# A nanobody against a Burkholderiales carboxypeptidase-like regulatory domain-containing protein

The target sequence: MHNYPMVLTFVGKTGNRNQYLSDVPVTITDVNGNTVLETRSDGPFMLVSLPNGHYTVSVSYKGQAEHRTVNISNAAHARQMFVWSM

The starting nanobody, numbered sequentially along its chain: QVQLQESGGGLVQAGGSLRLSCAASGRTISDYSMGWFRQAPGKEREFVAAIINIGDETYDADSVKGRFAISRDNAKNTVYLQMNSLKPEDTAVYYCAAQRITRAGRGGRSRYYWGQGTQVTVSS

Predicted starting complex, target first:
């Protein structure tokens, strides 16, 4: 049984252009509120390997936080794009 | 530590093509997501393309979509960037980058490891 990584993408919008961001803190918690990952991404993509289940992904950039619930399963790998107005 | 060395840069006329190579050593690229970034004079380093080490899924920046293609050859431990329909705006130093898959657990950083860069100059 292979788990696909979840792909997190961090993007800033400036007018009509997208810019890929760096230095983004990331926290992932399970359904019980336990932290399963707490790290910082040096660049705009983070590939995360997690067991199947439900999680909350919390990210922030320049003081603006985003939260996203995700379900990790064998059906397809999860993709989560986080966008901040800049 | 993975070490990365780019090659294949040079001078090319607009509309032309180049293929960049990034040879990795010290680690196999199968444990890494690989990517290309570029930096023009006076600008911040920007993302160009990435390839995931599982399933060979690729991602492209909007500015190069349809013109550039990232690929890898695991037997040669090498990543490529095929650049077609080049424009003067593509002039930059191109850097190869590697990032490990992050596994469950606390702490640490999701670090990028960088090559030294190769110059691409597109003349009109």
């Amino acid at each position: 049984m292979h788990n696909y990584p979840m792909v997190l993408t961090f993007v800033g919008k400036t007018g009509n252009r997208n810019q890929y961001l760096s230095d983004v803190p990331v926290t992932i918690t399970d359904v019980n509120g336990n932290t399963v990952l707490e790290t910082r991404s040096d660049g705009p993509f983070m590939l995360v390997s997690l067991p199947n289940g439900h999680y909350t992904v919390s990210v922030s950039y320049k003081g603006q936080a985003e939260h996203r619930t995700v379900n990790i399963s064998n059906a397809a790998h999860a993709r989560q794009m986080f966008v901040w107005s800049m | 530590q993975v070490q990365l060395q780019e090659s294949g840069g040079g001078l090319v006329q607009a509309g032309g093509s180049l293929r960049l190579s990034c040879a990795a050593s010290g680690r196999t690229i199968s444990d890494y997501s690989m990517g290309w970034f570029r930096q023009a004079p006076g600008k911040e380093r920007e993302f160009v393309a990435a390839i995931i080490n599982i399933g060979d899924e690729t991602y492209d920046a909007d500015s190069v979509k349809g013109r550039f293609a990232i690929s890898r050859d695991n037997a040669k431990n090498t990543v490529y960037l095929q650049m077609n329909s080049l424009k003067p705006e593509d002039t930059a130093v191109y850097y190869c980058a590697a990032q490990r898959i992050t596994r469950a657990g606390r702490g640490g950083r999701s670090r990028y490891y960088w090559g030294q860069g190769t110059q691409v100059t597109v003349s009109s």

Every structure and binding outcome here is a computational prediction, and none comes from an assay.

## CDR2 and CDR3 on the target's strands

Let's take N53S, Y59V, A104W and S110K together. These changes are predicted to hurt binding badly. In the starting design, our baseline, Asn53 only grazes the target's Leu47, while Tyr59 rests on its Val7 and Phe45. Ala104 and Ser110 make backbone hydrogen bonds, the former to the target's Ser49 and the latter to its Arg40 and Asp42. The variant cannot be placed reliably, so we can't say which substitution is responsible.

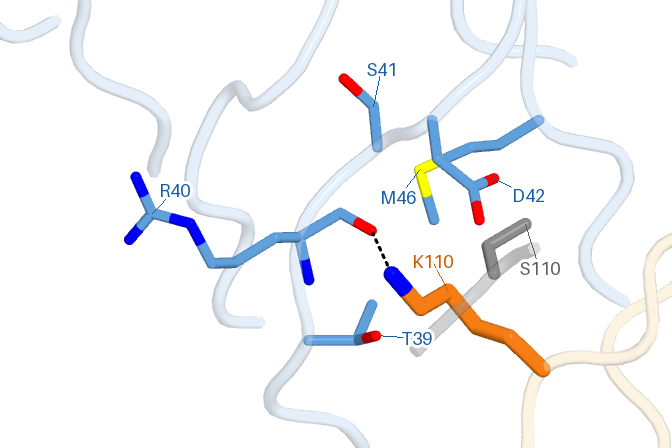
S110K beside the target's Arg40, Ser41, Asp42 and Met46, with the old side chain gray, the new one orange and target residues blue. Only one of the repeated predictions is pictured each time, with dashes for its possible hydrogen bonds; the discussion ignores those that don't recur across predictions.

When Q99L, R103G, G108H and Y112D are introduced into the baseline, predicted binding is weakened. Leu99 trades a hydrogen bond to the backbone of the target's Phe45 for packing against that residue. Position 103 stays marginal, and His108 loses glycine's bond to the target's Thr39. Tyr112 lies across the target's loop from Asp42 to Pro44, whereas Asp112 holds nothing steadily. Losing that ring may matter, but the pose also shifts, which blurs the cause.

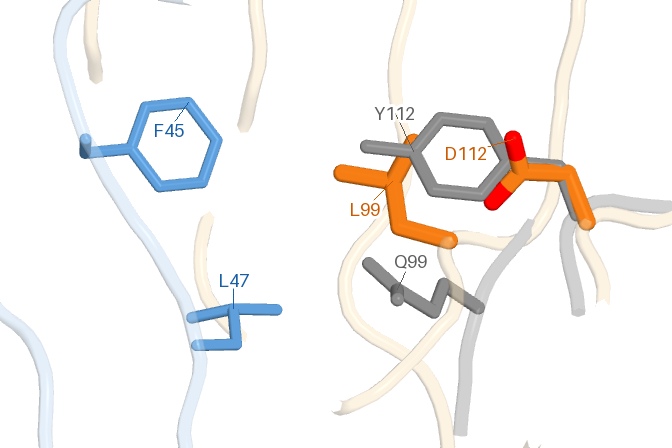
Y112D and Q99L near the target's Phe45 and Leu47, with the old binder laid onto the new pose.

Now consider E57D, G105D, G108L and Y112F. According to the structural model, they decrease binding. In the baseline, Glu57 forms a salt bridge with the target's Arg79, the two glycines hydrogen-bond to its Val36 and Thr39, and Tyr112 bonds to its Phe45 backbone. Replacing glycines restricts a loop, and phenylalanine lacks tyrosine's hydroxyl, but without a trustworthy pose these remain guesses.

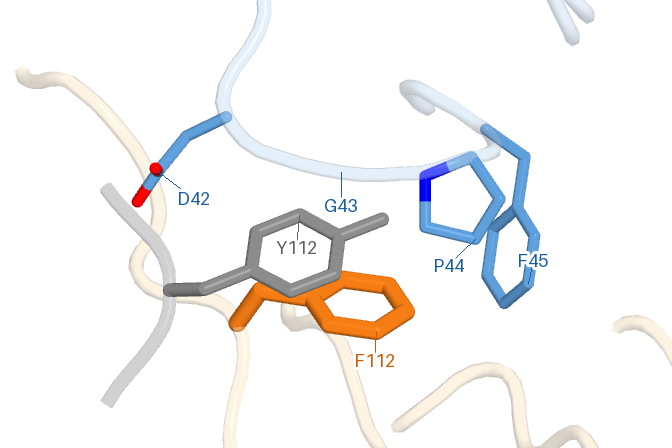
Y112F beside the target's Asp42, Gly43, Pro44 and Phe45.

## CDR3 from Arg40 to Ser49 of the target

In the S110D variant, the predicted interaction with the target is strengthened. Ser110 pairs its backbone with the target's Arg40 and Asp42. Asp110 gives up that pairing, but keeps the packing on Ser41 and Met46, packs on Asp42 and hydrogen-bonds to its backbone. A short carboxylate is a good acceptor for a backbone amide, which may explain the gain. Elsewhere, the binder's Asp62 picks up a bond to the backbone of the target's Asn18. This becomes our baseline.

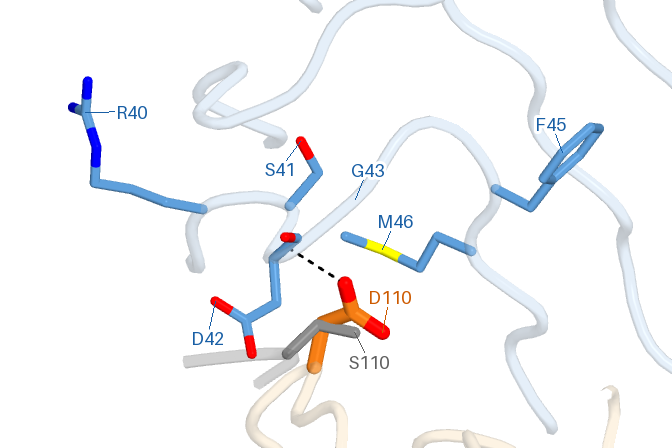
S110D among the target's Arg40, Ser41, Asp42 and Met46.

Carrying I54V and T102I, the binder is predicted to bind better than the baseline. In CDR2, Val54 keeps the target's Pro5 and His77 and exchanges its Leu47 for Tyr4. In CDR3, Ile102 retains threonine's backbone bonds to the target's Leu47 and Ser49 and its packing on Leu37, and also reaches Met46. That extra nonpolar contact is plausible as a cause, though we can't separate the substitutions. Both go forward.

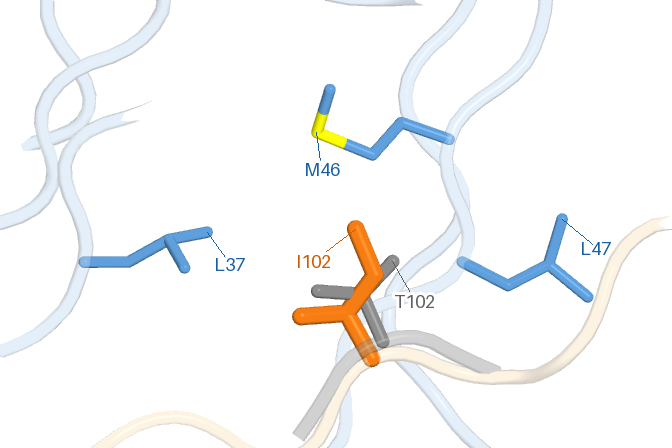
T102I beside the target's Leu37, Met46 and Leu47.

Swapping in R103Y and D110S is expected to leave a much weaker binder. Tyr103 packs on the target's Ser49, which arginine only brushes. Ser110 still bonds to the backbone of the target's Asp42, but loses aspartate's packing on Ser41, Asp42 and Met46. This fits the earlier preference for aspartate, although the tyrosine could contribute too.

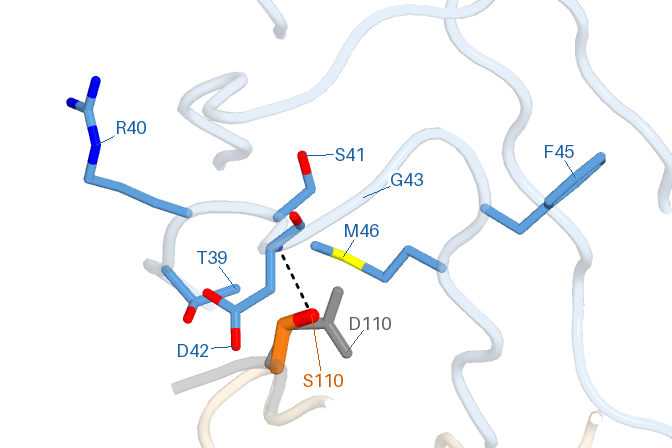
D110S among the target's Arg40, Ser41, Asp42 and Met46.

The R109Y change is predicted to hurt binding severely. Here the local contacts give us little explanation, since arginine and tyrosine alike only skim the target's Thr39, although the binder's Asp62 does lose its bond to the target's Asn18. Back in the starting design, Arg109 forms salt bridges with the target's Asp23 and Asp42, so its charge may still be useful.

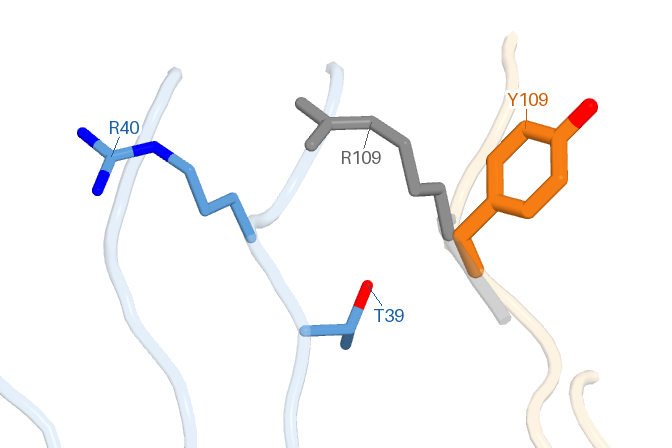
R109Y near the target's Thr39 and Arg40.

## Around the target's Pro5, Phe45 and Leu47

When G55F, E57D, I101Q and R103I enter the baseline, modelled binding is improved. Phe55 lays a ring against the target's Tyr4 and His77, where glycine has no lasting contact, while the binder's Val54 lets go of His77. Asp57 preserves the salt bridge to the target's Arg79. Gln101 keeps the target's Pro5 and Leu47 but releases Val48 and Ser49, and position 103 remains peripheral. The new aromatic packing is an appealing explanation, but it isn't tested alone. We keep all four.

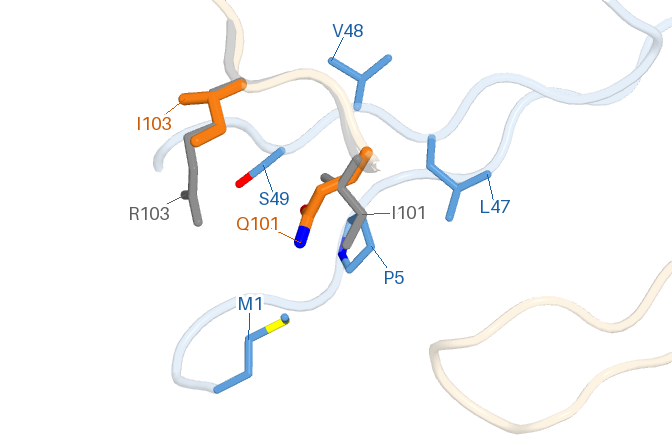
I101Q and R103I near the target's Pro5, Leu47, Val48 and Ser49.

According to the structural model, N53F leaves binding essentially unaffected. Asn53 hardly reaches the target's Leu47, and Phe53 packs against it. A ring on a leucine is reasonable chemistry, yet notice that an added contact need not bring a predicted gain. The baseline keeps asparagine.

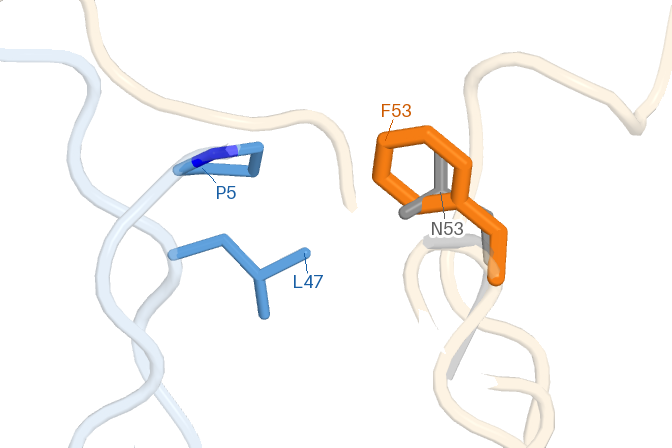
N53F beside the target's Pro5 and Leu47.

In the Q99T variant, the computed interaction is strengthened. Gln99 hydrogen-bonds to the backbone of the target's Phe45, while the shorter Thr99 makes only glancing contact with Phe45 and Leu47. However, the binder's Tyr112 now bonds to that same backbone, as it does in the starting design. Perhaps the smaller residue gives the tyrosine room to settle. Thr99 joins the baseline.

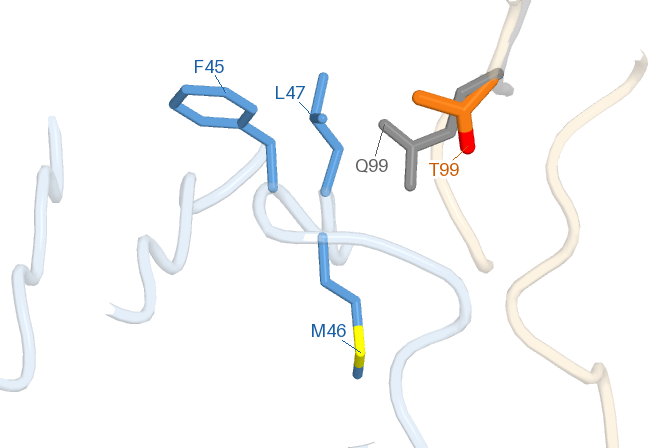
Q99T beside the target's Phe45, Met46 and Leu47.

Carrying S33A, Y59R, I102E and I103L, the binder is predicted to bind far worse than the baseline. Ala33, in CDR1, gains packing on the target's Leu47. Arg59 still rests on the target's Phe45, but brings a positive charge close to its Arg79. Glu102 loses both the Met46 contact and the backbone bonds to the target's Leu47 and Ser49, and Leu103 drifts out of touch. Charge repulsion and the lost pairing are both plausible causes, and new contacts from binder residues 106 to 108 don't compensate.

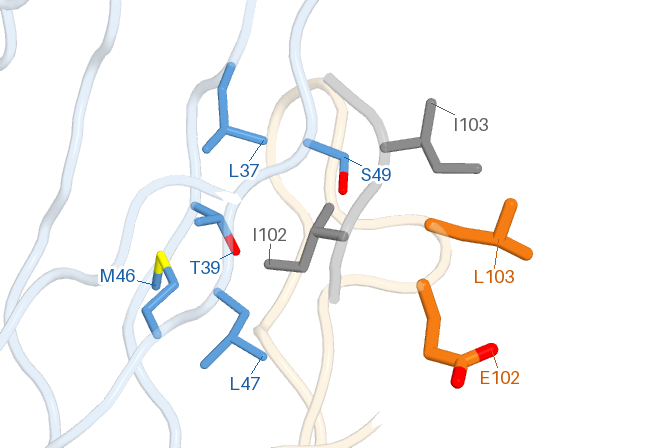
I102E and I103L near the target's Leu37, Met46, Leu47 and Ser49.

## Either side of the target's Met46

Swapping in D110I is expected to make this a far weaker binder. Asp110 nestles against the target's Ser41, Asp42 and Met46 and bonds to the Asp42 backbone. Isoleucine's branched, nonpolar side chain cannot make a hydrogen bond, which may be the problem, though no dependable pose emerges for us to check.

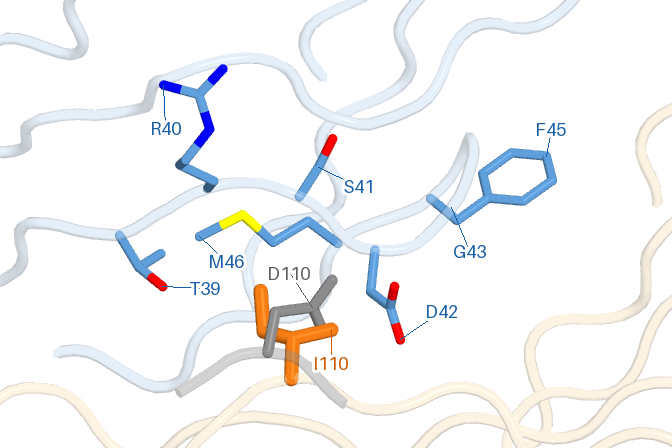
D110I among the target's Ser41, Asp42, Gly43 and Met46.

The I102Q change is predicted to be about neutral for binding. Gln102 loses isoleucine's packing on the target's Met46, yet keeps the backbone bonds to its Leu47 and Ser49. Recall that those bonds disappear in the variant with Glu102. We can infer that the pairing matters more here than a nonpolar side chain does. Ile102 stays.

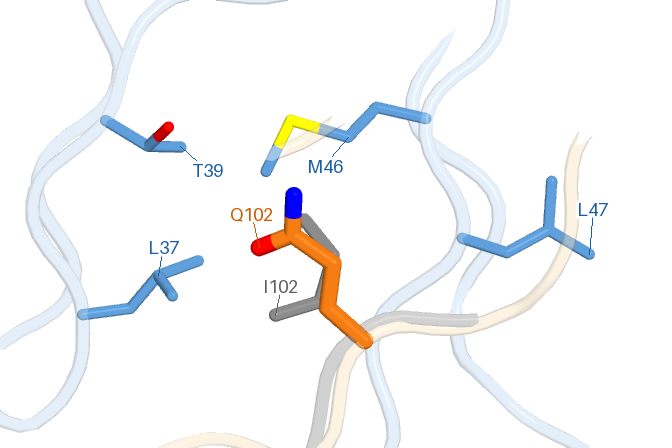
I102Q near the target's Leu37, Thr39, Met46 and Leu47.

## The target's Phe45 and the loop before it

When I52F and R100N are introduced, predicted binding is greatly weakened. In the baseline, Ile52 fits against the target's Val7 and Phe45, while Arg100 just brushes its Leu47. A phenyl ring might crowd that nonpolar patch, but the variant's position is uncertain, and we can't rule out the loss of arginine.

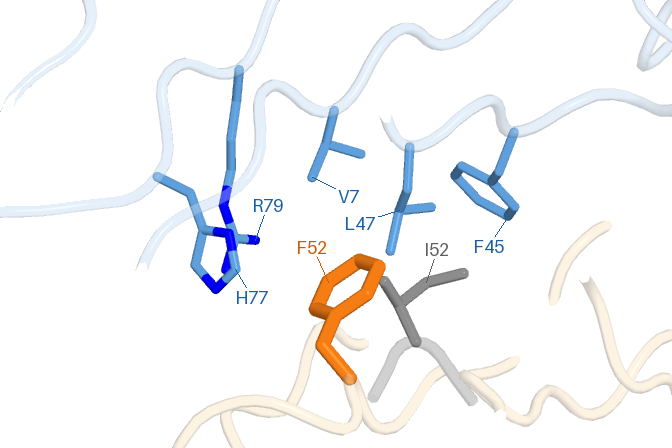
I52F near the target's Val7, Phe45, Leu47 and Arg79.

According to the structural model, Y112T sharply decreases binding. Thr112 keeps the bond from its own backbone to the target's Asp42. What it loses is tyrosine's packing across Asp42, Gly43 and Pro44, along with the bond to the Phe45 backbone. The binder's Tyr59 and Asp62 lose contacts too. This single substitution suggests that the large side chain itself is an anchor.

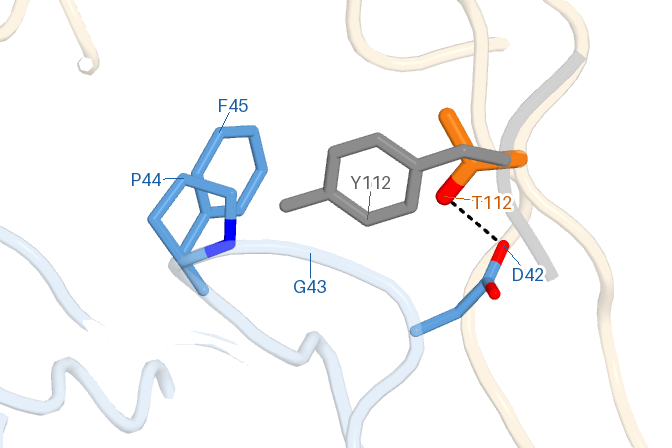
Y112T beside the target's Asp42, Gly43, Pro44 and Phe45.

In the D110Y variant, the modelled interaction is much weaker. Tyr110 retains aspartate's packing partners, adds the target's Phe45, and bonds to the backbone of Phe45 and Met46 in place of Asp42. Meanwhile, the binder's Ile52 loses the target's Val7, and Ile102 loses Met46. The ring seems to win its contacts at the expense of other parts of the interface.

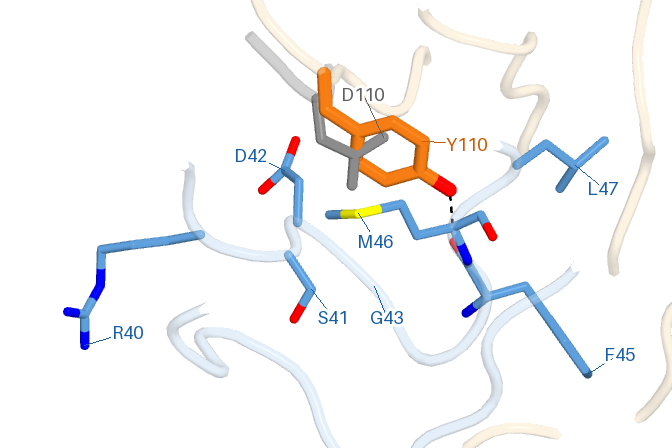
D110Y among the target's Ser41, Asp42, Phe45 and Met46.

Carrying V54F, A104G, G108V and Y112H, the binder is expected to bind far worse than the baseline. These substitutions disturb Val54 on the target's Pro5, Ala104 on its Val36 and Leu50, the lightly engaged Gly108, and Tyr112 on the Asp42 loop. Histidine keeps a ring but has less reach than tyrosine. With no convincing pose, we can't apportion the loss.

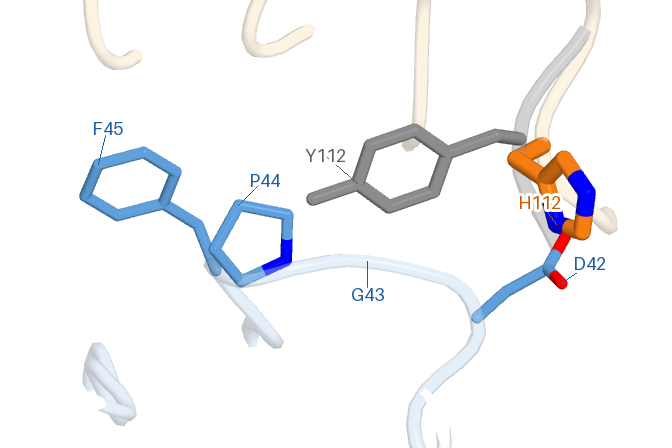
Y112H by the target's Asp42, Gly43, Pro44 and Phe45, with the variant laid onto the earlier design's pose.

Swapping in D110K is predicted to leave a much weaker binder. You might expect lysine to suit the target's acidic Asp42, but Asp110 bonds to that residue's backbone, and lysine's side chain cannot accept such a bond. It is also longer, and positive near the target's Arg40. These are inferences, since the variant finds no reliable placement.

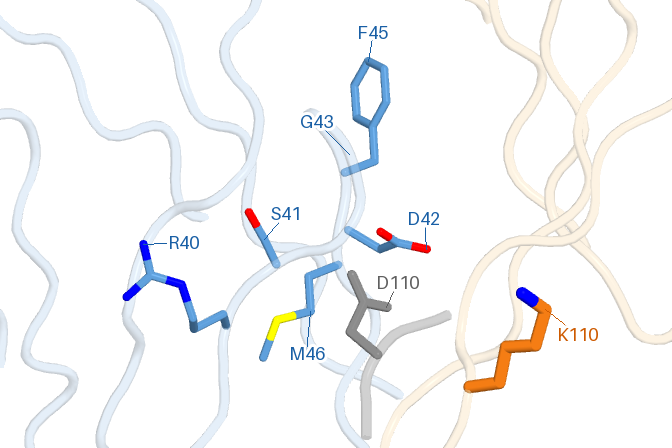
D110K by the target's Arg40, Ser41, Asp42 and Met46, with the variant laid onto the earlier design's pose.

The Y112L change is predicted to hurt binding greatly. Leucine offers nonpolar bulk, but has neither a flat ring to lay over the target's Gly43 and Pro44 nor a hydroxyl for the Phe45 backbone. The pose is too uncertain to inspect, but the result agrees with the threonine variant.

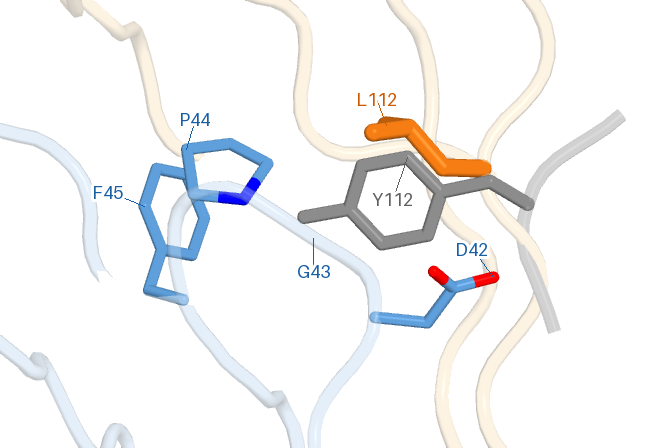
Y112L beside the target's Asp42, Gly43, Pro44 and Phe45.

## The whole interface

Our best design carries I54V, G55F, E57D, Q99T, I101Q, T102I, R103I and S110D. It is predicted to bind far better than the starting nanobody, with a confidently modelled interface.

Here is its sequence: QVQLQESGGGLVQAGGSLRLSCAASGRTISDYSMGWFRQAPGKEREFVAAIINVFDDTYDADSVKGRFAISRDNAKNTVYLQMNSLKPEDTAVYYCAATRQIIAGRGGRDRYYWGQGTQVTVSS

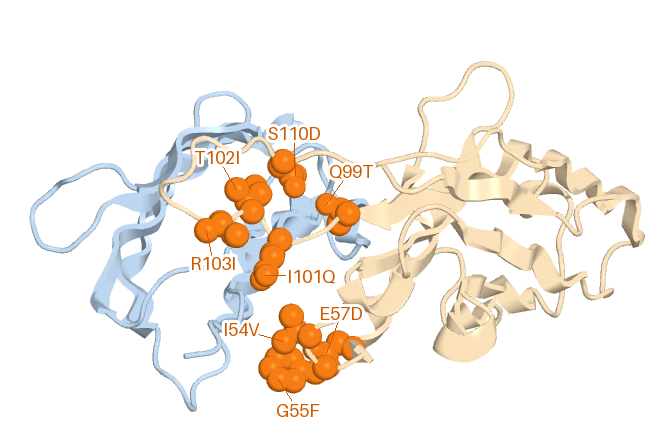
The final complex, with the target pale blue, the binder pale orange and side chains that differ from the start shown as orange spheres.

So what does this target want? The predictions favor nonpolar and aromatic cover around its Pro44 and Phe45, supplied by the binder's Phe37, Phe47, Ala50, Ile52 and Tyr59. At the edge of this patch, Val54 and Gln101 meet the target's Pro5, Phe55 rests on its His77 and Arg79, and an acid at binder position 57 pairs with Arg79.

In CDR3, they favor backbone pairing from positions 102, 104 and 105 to the target's Leu47, Ser49 and Val36, with isoleucine or glutamine at 102. The clearest preferences are a short, hydrogen-bond-accepting aspartate at 110 and a tyrosine at 112, both against the target's Asp42 loop. Threonine is favored over glutamine at 99, and arginine over tyrosine at 109, although its contacts don't show why.

They argue against bulky or positive residues at 110, and against giving up the tyrosine at 112. More tentatively, because these come from combined substitutions, they discourage a ring at 52, an acid at 102 and a positive charge at 59, next to the target's Arg79.